# Minibinder variants against a head decoration protein

The target was the head decoration protein from Gammaproteobacteria.

Target sequence: MTQFKRYGSHVLAEVDGLSRDDATLTGGVFVDGEVVGQLDNGHHTKLNLAADAADAQEAVAVVLGDVDASALDRPGVVHARLTSVREKALVWPNGITPEQKAAALRQLADRNIIARY

Starting binder sequence: SEREKLRRKMREIRKYLEPLAKFVAKLPAKSEEQREGYIAAGQKLVEIADILYGLSPKERDETLRILFKLKGISEEHAEIILKEVRKIFALFQ

The predicted pose of the binder on its target:
Amino acid sequence: MTQFKRYGSHVLAEVDGLSRDDATLTGGVFVDGEVVGQLDNGHHTKLNLAADAADAQEAVAVVLGDVDASALDRPGVVHARLTSVREKALVWPNGITPEQKAAALRQLADRNIIARY
Amino acid sequence: SEREKLRRKMREIRKYLEPLAKFVAKLPAKSEEQREGYIAAGQKLVEIADILYGLSPKERDETLRILFKLKGISEEHAEIILKEVRKIFALFQ
């Protein structure tokens, strides 16, 4: 079944064949442009903002497209590297503070996912 | 501000990359298909300037070699282009 949707308004630039990873999404509902963390098993999930987070506490990627992985893990696509994004188009967890957002943006930049204002 | 400084730097880097893109588009191509790839490679080079700026020199070379191969740039021409890219980014390190 072919799914046709328009996604990626947050993407300013990427490198063909290098920037995107196929991913397994788990543990929630994801929307286009959402900043996500990653579990030890490699699955992508909600960025965990808890002060004592043991997993998924680092921002590692940005989701391309909408994916409902609340009941079952689902295949998806993420930008994991070599991407320039529109900062204002990124989607963040509820309650994220400016300090947490700045830290997440630095984590993304360490992976060469560059947010432009 | 820091963001404004970066924005100005990207404008300057692109000013150097645009002539390089034109140079790439004019390199001798063996077919129309290869010529189209050369044009596309030059355009992409300008488009991803900020991504390239965030890479180390070694990472930038590796990324560009893969990009150029995907666009059909010969290895000989890729080395010529990479030399020019290195010169440009060295000005802004």

All structures were computed rather than measured, as was each verdict on whether a change strengthened, weakened or maintained binding.

## Round 1: Arg3Glu and Leu67Tyr

The Arg3Glu/Leu67Tyr mutant looked like a large improvement in predicted binding over the starting design. In helix 1, Arg3 had formed a salt bridge with target Glu87 and rested against target Tyr117; Glu3 kept only the Tyr117 contact. In helix 3, Leu67 had made no consistent contact, whereas Tyr67 reached target Val15 and Asp16. Binder Ile51 lost touch with target Glu14.

The larger aromatic side chain may have covered more of the target loop, though the two effects were not separated. This variant became the baseline.

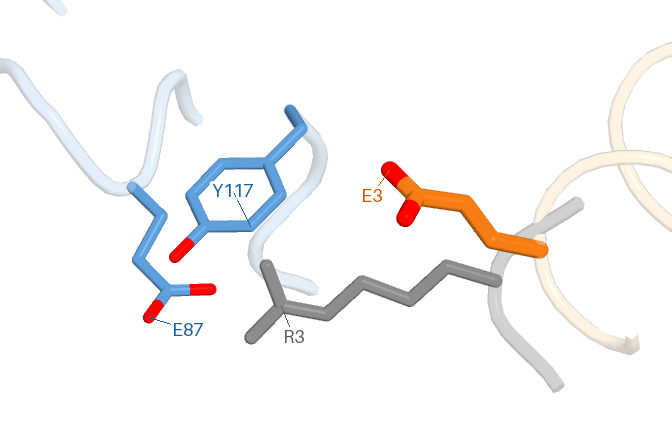
Arg3Glu near target Glu87 and Tyr117, with the old side chain in gray, the new one in orange and target residues in blue. Only one of the repeated predictions is pictured each time, with dashes for its possible hydrogen bonds; the discussion ignores those that don't recur across predictions.

## Round 2: Ile48Gln and Asp50Ser

Predicted binding by the Ile48Gln/Asp50Ser variant trailed far behind that of the baseline. In helix 2, Ile48 had lain against target Val15, while Asp50 had made a hydrogen bond to target Ser84 and a salt bridge to target Arg116. The variant could not be placed reliably on the target. Losing a hydrophobic contact, a charge pair or both could account for this, and neither substitution was kept.

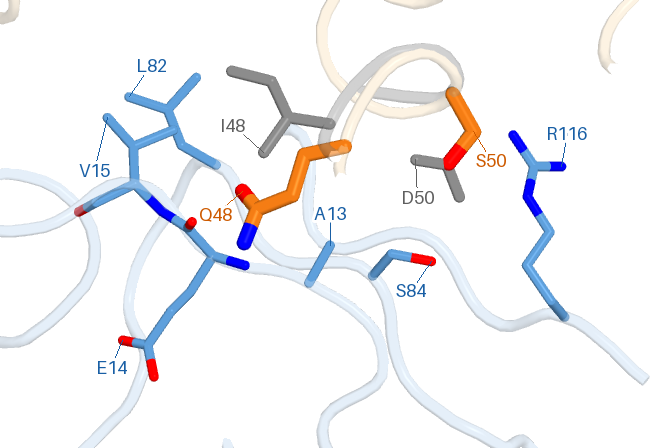
Ile48Gln and Asp50Ser laid onto the baseline pose, with target residues including Val15, Ser84 and Arg116.

## Round 3: Ile51Gln and Ile66Met

The Ile51Gln/Ile66Met variant was predicted to associate far less readily than the baseline. Ile51 in helix 2 had nestled among target Ala13, Leu82, Thr83 and Ser84, and Ile66 in helix 3 had touched target Leu18. No dependable bound arrangement emerged. A polar amide in the closely surrounded position 51 seemed the likelier cause, since methionine remained hydrophobic, but this pair could not settle the matter. The baseline stood.

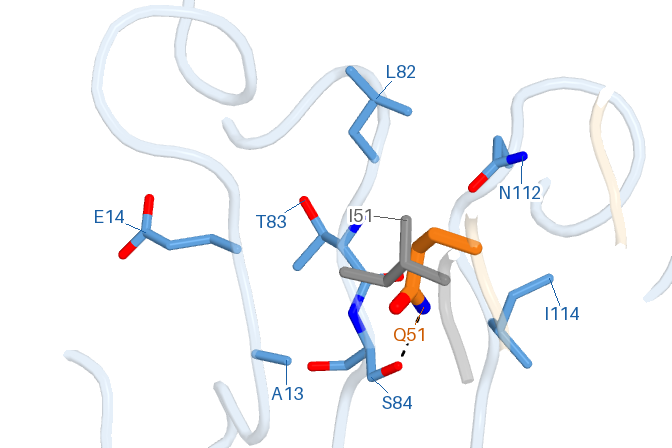
Ile51Gln among target residues including Ala13, Leu82, Thr83 and Ser84.

## Round 4: Ile66Arg

Ile66Arg, compared with the baseline, was predicted to roughly preserve affinity for the target. Arg66 leaned on target Leu18 as isoleucine had, and binder Leu70 gained contacts with target Gly17 and Leu18. The hydrocarbon portion of arginine could plausibly stand in for isoleucine while its charged tip stayed in water. The substitution was not adopted in this round.

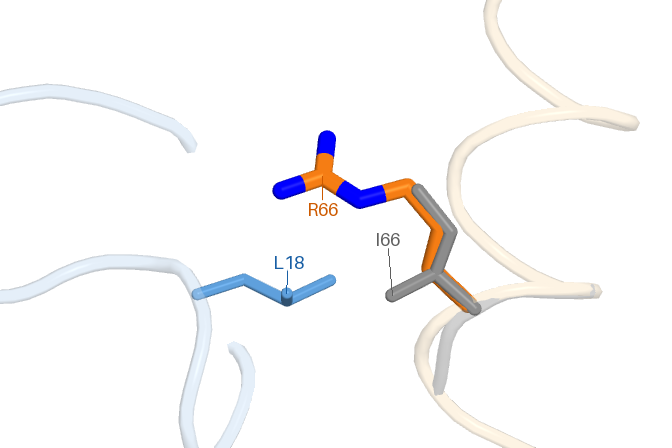
Ile66Arg beside target Leu18.

## Round 5: Arg7Asp

Carrying Arg7Asp, the binder was predicted to bind better than the baseline. Arg7 in helix 1 had donated a hydrogen bond to the backbone of target Tyr117. Asp7 instead formed a salt bridge with target Arg116, and binder Glu3 gained one with the same residue. Replacing a positive charge with a negative one near that arginine probably improved the electrostatic match. Arg7Asp joined the baseline.

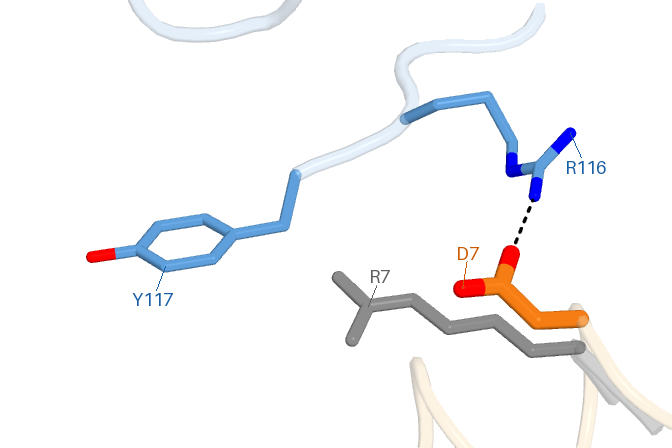
Arg7Asp with target Arg116 and Tyr117.

## Round 6: Asp7Leu and Leu55Arg

The Asp7Leu/Leu55Arg mutant looked like a large step backward in computed binding. Asp7 had paired with target Arg116, and Leu55, in a binder loop, had sat against target Leu82 and Asn112. The variant's position on the target was uncertain. Leucine could not supply the salt bridge, and arginine brought a charge to a partly hydrophobic patch, so either may have done harm. Both were dropped.

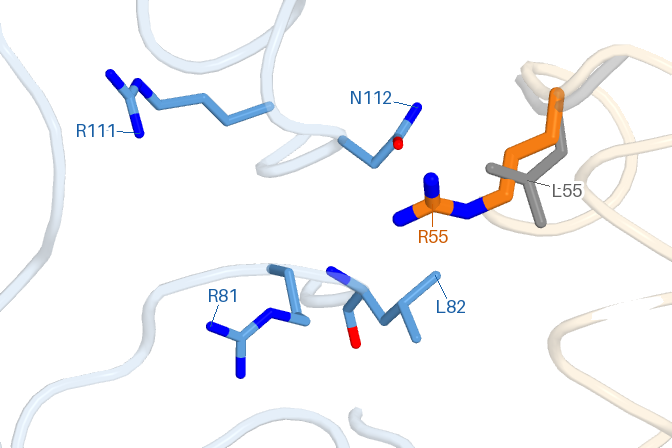
Leu55Arg laid onto the baseline pose, near target Arg81, Leu82, Arg111 and Asn112.

## Round 7: Glu3Arg and Thr63Leu

Modelled binding by the Glu3Arg/Thr63Leu variant fell far short of the baseline's. Position 3 still touched target Tyr117 but traded its salt bridge with target Arg116 for one with target Glu87. Binder Leu6 lost contact with Arg116, and binder Arg14 now lay close to that like charge. In helix 3, Leu63 met target Leu82 as threonine had.

A more positive surface facing Arg116 may have been responsible, although the extra bulk at position 63 could not be excluded. The baseline was unchanged.

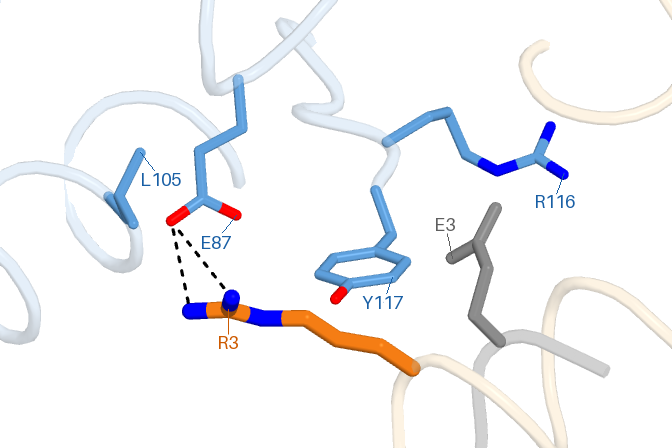
Glu3Arg with target Glu87, Leu105, Arg116 and Tyr117.

## Round 8: Met10Ile and Ile66Arg

The Met10Ile/Ile66Arg variant was predicted to associate more readily than the baseline. Position 10 in helix 1 only grazed target Arg116 before and after, and position 66 stayed against target Leu18. Binder Leu70 gained a contact with Leu18, while binder Glu3 and Leu6 lost their interactions with Arg116 and binder Ile51 lost touch with target Ser84.

These contacts did not explain the gain. Ile66Arg alone had been neutral, which hinted at Met10Ile or the combination, but that comparison had used an earlier baseline. Both substitutions were carried forward.

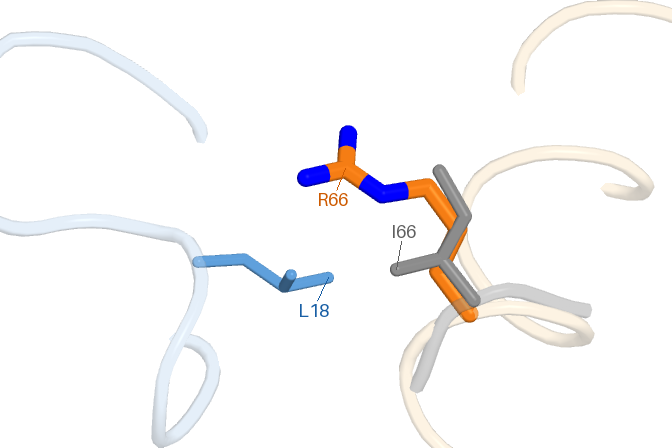
Ile66Arg next to target Leu18.

## Round 9: Lys44Gln

Lys44Gln was predicted to leave affinity about where the baseline had it. Lys44 in helix 2 had made a hydrogen bond to the backbone of target Glu14 and a salt bridge to target Asp16. Gln44 hydrogen-bonded to the backbone of both and touched target Val15. The new contacts may have offset the lost charge pair. The baseline kept lysine.

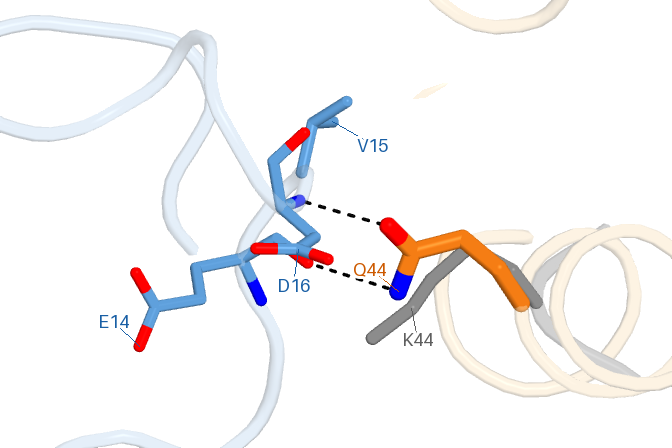
Lys44Gln alongside target Glu14, Val15 and Asp16.

## Round 10: Ile48Val and Asp50Arg

With Ile48Val and Asp50Arg, the binder was expected to bind far worse than the baseline. Ile48 had covered target Val15 and Asp50 had engaged target Ser84 and Arg116, but the variant gave no trustworthy complex. Valine removed only a little hydrophobic bulk, whereas arginine put a positive charge where an acid had faced Arg116. The reversal was thus the stronger suspect, though it was not tested alone. Neither substitution was retained.

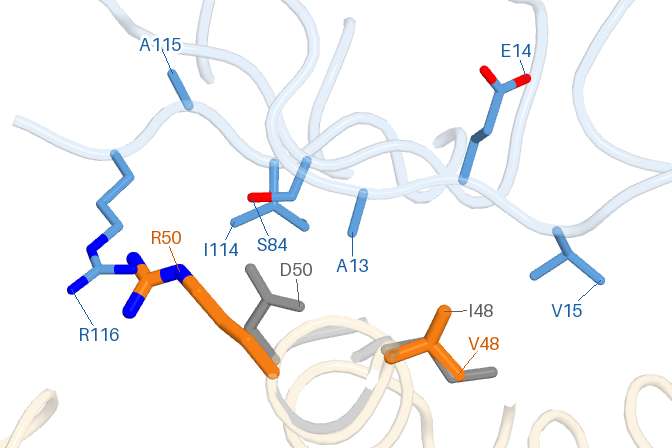
Asp50Arg and Ile48Val with target residues including Val15, Ser84 and Arg116.

## Round 11: Asp50Ala and Ile51Met

In the predictions, the Asp50Ala/Ile51Met mutant looked like a major setback from the baseline. Its binding geometry was unresolved. Alanine could reproduce neither of Asp50's polar links to target Ser84 and Arg116. Methionine, longer and more flexible than isoleucine, may also have fitted poorly against target Ala13, Glu14, Leu82 and Thr83. The pair was set aside.

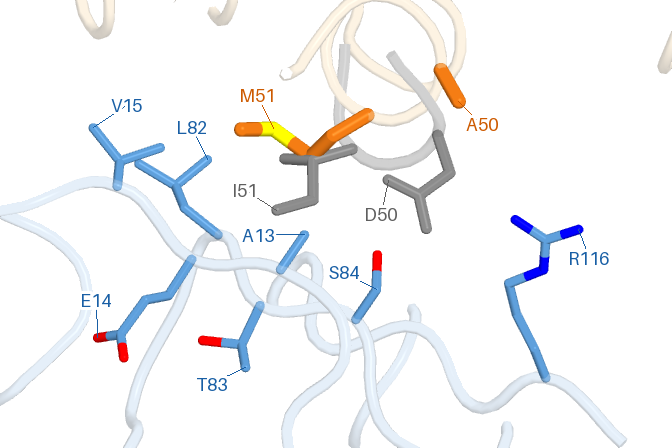
Ile51Met and Asp50Ala facing target residues including Ala13, Leu82, Ser84 and Arg116.

## Round 12: Asp7Glu

Computed binding by the Asp7Glu variant trailed that of the baseline. Both acids formed a salt bridge with target Arg116, so the contacts alone offered no explanation. Glutamate's extra methylene may have made the pairing less well aligned or more costly to hold in place. Asp7 stayed.

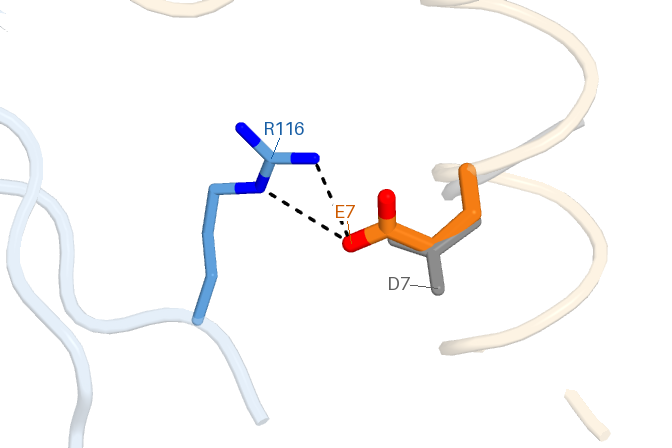
Asp7Glu opposite target Arg116.

## Round 13: Asp50Glu

The Asp50Glu variant was modelled as associating less readily than the baseline. Glu50 kept the salt bridge with target Arg116 and lay against both that residue and target Ile114. However, the hydrogen bond to target Ser84 disappeared, as did binder Ile51's contact with target Glu14. The shorter aspartate apparently had the reach to serve Ser84 and Arg116 together, and it was retained.

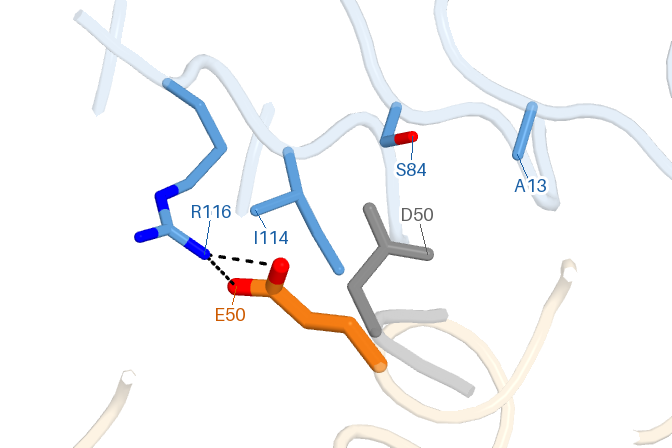
Asp50Glu with target Ala13, Ser84, Ile114 and Arg116.

## Round 14: Asp7Glu and Val24Ile

Asp7Glu with Val24Ile, compared with the baseline, was predicted to reduce affinity. Glu7 again preserved the salt bridge to target Arg116, and position 24 in helix 1 had no lasting target contact as either residue. The result resembled that of Asp7Glu alone, suggesting that the longer acid caused the loss and Val24Ile mattered little. Neither was kept.

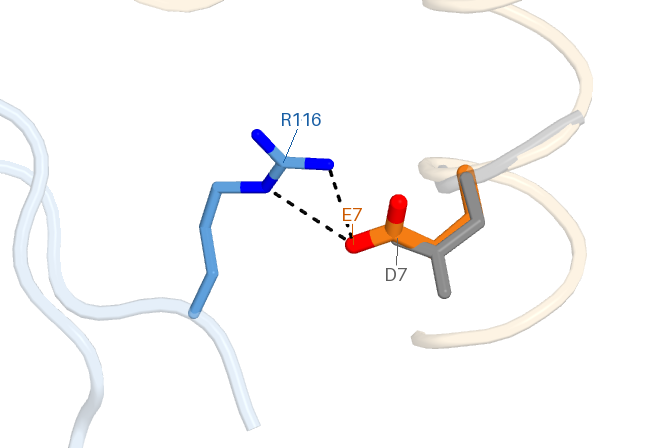
Asp7Glu beside target Arg116.

## Round 15: Thr63Val

Carrying Thr63Val, the binder was expected to bind much like the baseline. Both side chains rested on target Leu82. Valine has nearly the shape of threonine, with a methyl in place of the hydroxyl, so the hydroxyl seemed dispensable here. Thr63 remained in the baseline.

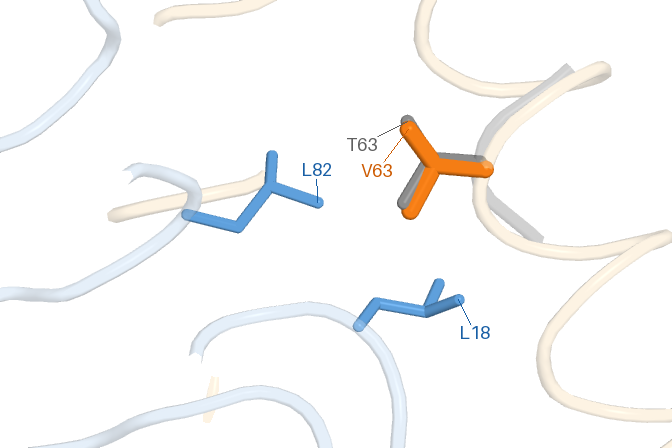
Thr63Val near target Leu18 and Leu82.

## Round 16: Tyr67His and Leu70Lys

The Tyr67His/Leu70Lys mutant looked far weaker than the baseline in predicted binding. From helix 3, Tyr67 had covered target Val15 and Asp16, and Leu70 had covered target Gly17 and Leu18. The variant had no convincing placement. A smaller, more polar ring and a charged lysine probably removed hydrophobic cover from this loop, though their shares were unknown. Both were discarded.

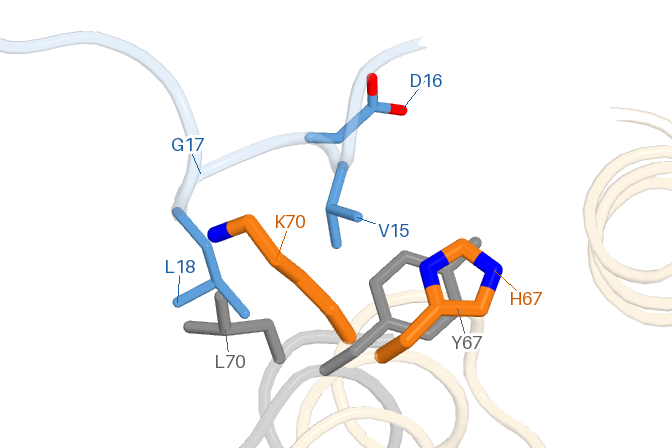
Leu70Lys and Tyr67His along target Val15, Asp16, Gly17 and Leu18.

## Round 17: Thr63Phe and Tyr67Lys

Predicted binding by the Thr63Phe/Tyr67Lys variant lagged far behind that of the baseline. Thr63 had touched target Leu82 and Tyr67 had lain over target Val15 and Asp16; the new contacts could not be assigned with confidence. Phenylalanine may have crowded Leu82, lysine may have been a poor replacement for the aromatic ring, or both. The baseline stood.

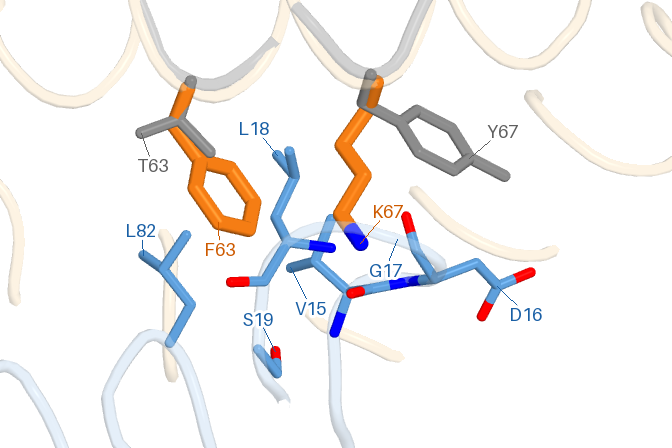
Tyr67Lys and Thr63Phe laid onto the baseline pose, with target residues including Val15, Asp16, Leu18 and Leu82.

## The best design

The round 8 variant ranked highest, with predicted binding far better than that of the start. It carried Arg3Glu, Arg7Asp, Met10Ile, Ile66Arg and Leu67Tyr, and its interface was modelled with confidence.

Final binder sequence: SEEEKLDRKIREIRKYLEPLAKFVAKLPAKSEEQREGYIAAGQKLVEIADILYGLSPKERDETLRRYFKLKGISEEHAEIILKEVRKIFALFQ

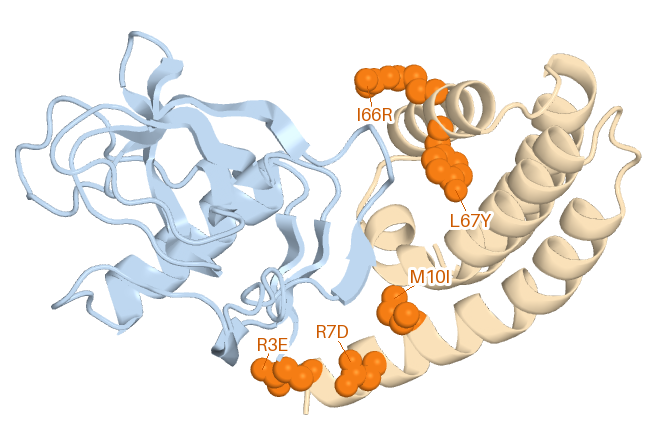
The whole final complex, with the target in pale blue, the binder in pale orange and side chains that differ from the start as orange spheres.

## What this target wants from a binder

The predictions favored acidic binder residues around target Arg116. The clearest evidence was for aspartate at positions 7 and 50, where even glutamate lowered predicted binding; Asp50 also hydrogen-bonded to target Ser84. Arginine at position 7 was disfavored, and variants that introduced it at 3 or 50 fared poorly, although each carried a second substitution.

They also favored hydrophobic cover on two target patches. Binder Ile51 and Leu55, with a small branched threonine or valine at 63, gathered around target Leu82. Binder Ile48, Tyr67 and Leu70 lined the target loop from Val15 to Leu18, where binder Lys44 and Lys71 paired with target Asp16. Position 44 accepted glutamine, and position 66 accepted isoleucine or arginine.

On the weaker evidence of paired substitutions, the predictions argued against polar or charged residues at binder positions 48, 51, 55 and 70, methionine at 51, bulky side chains at 63, and histidine or lysine in place of Tyr67.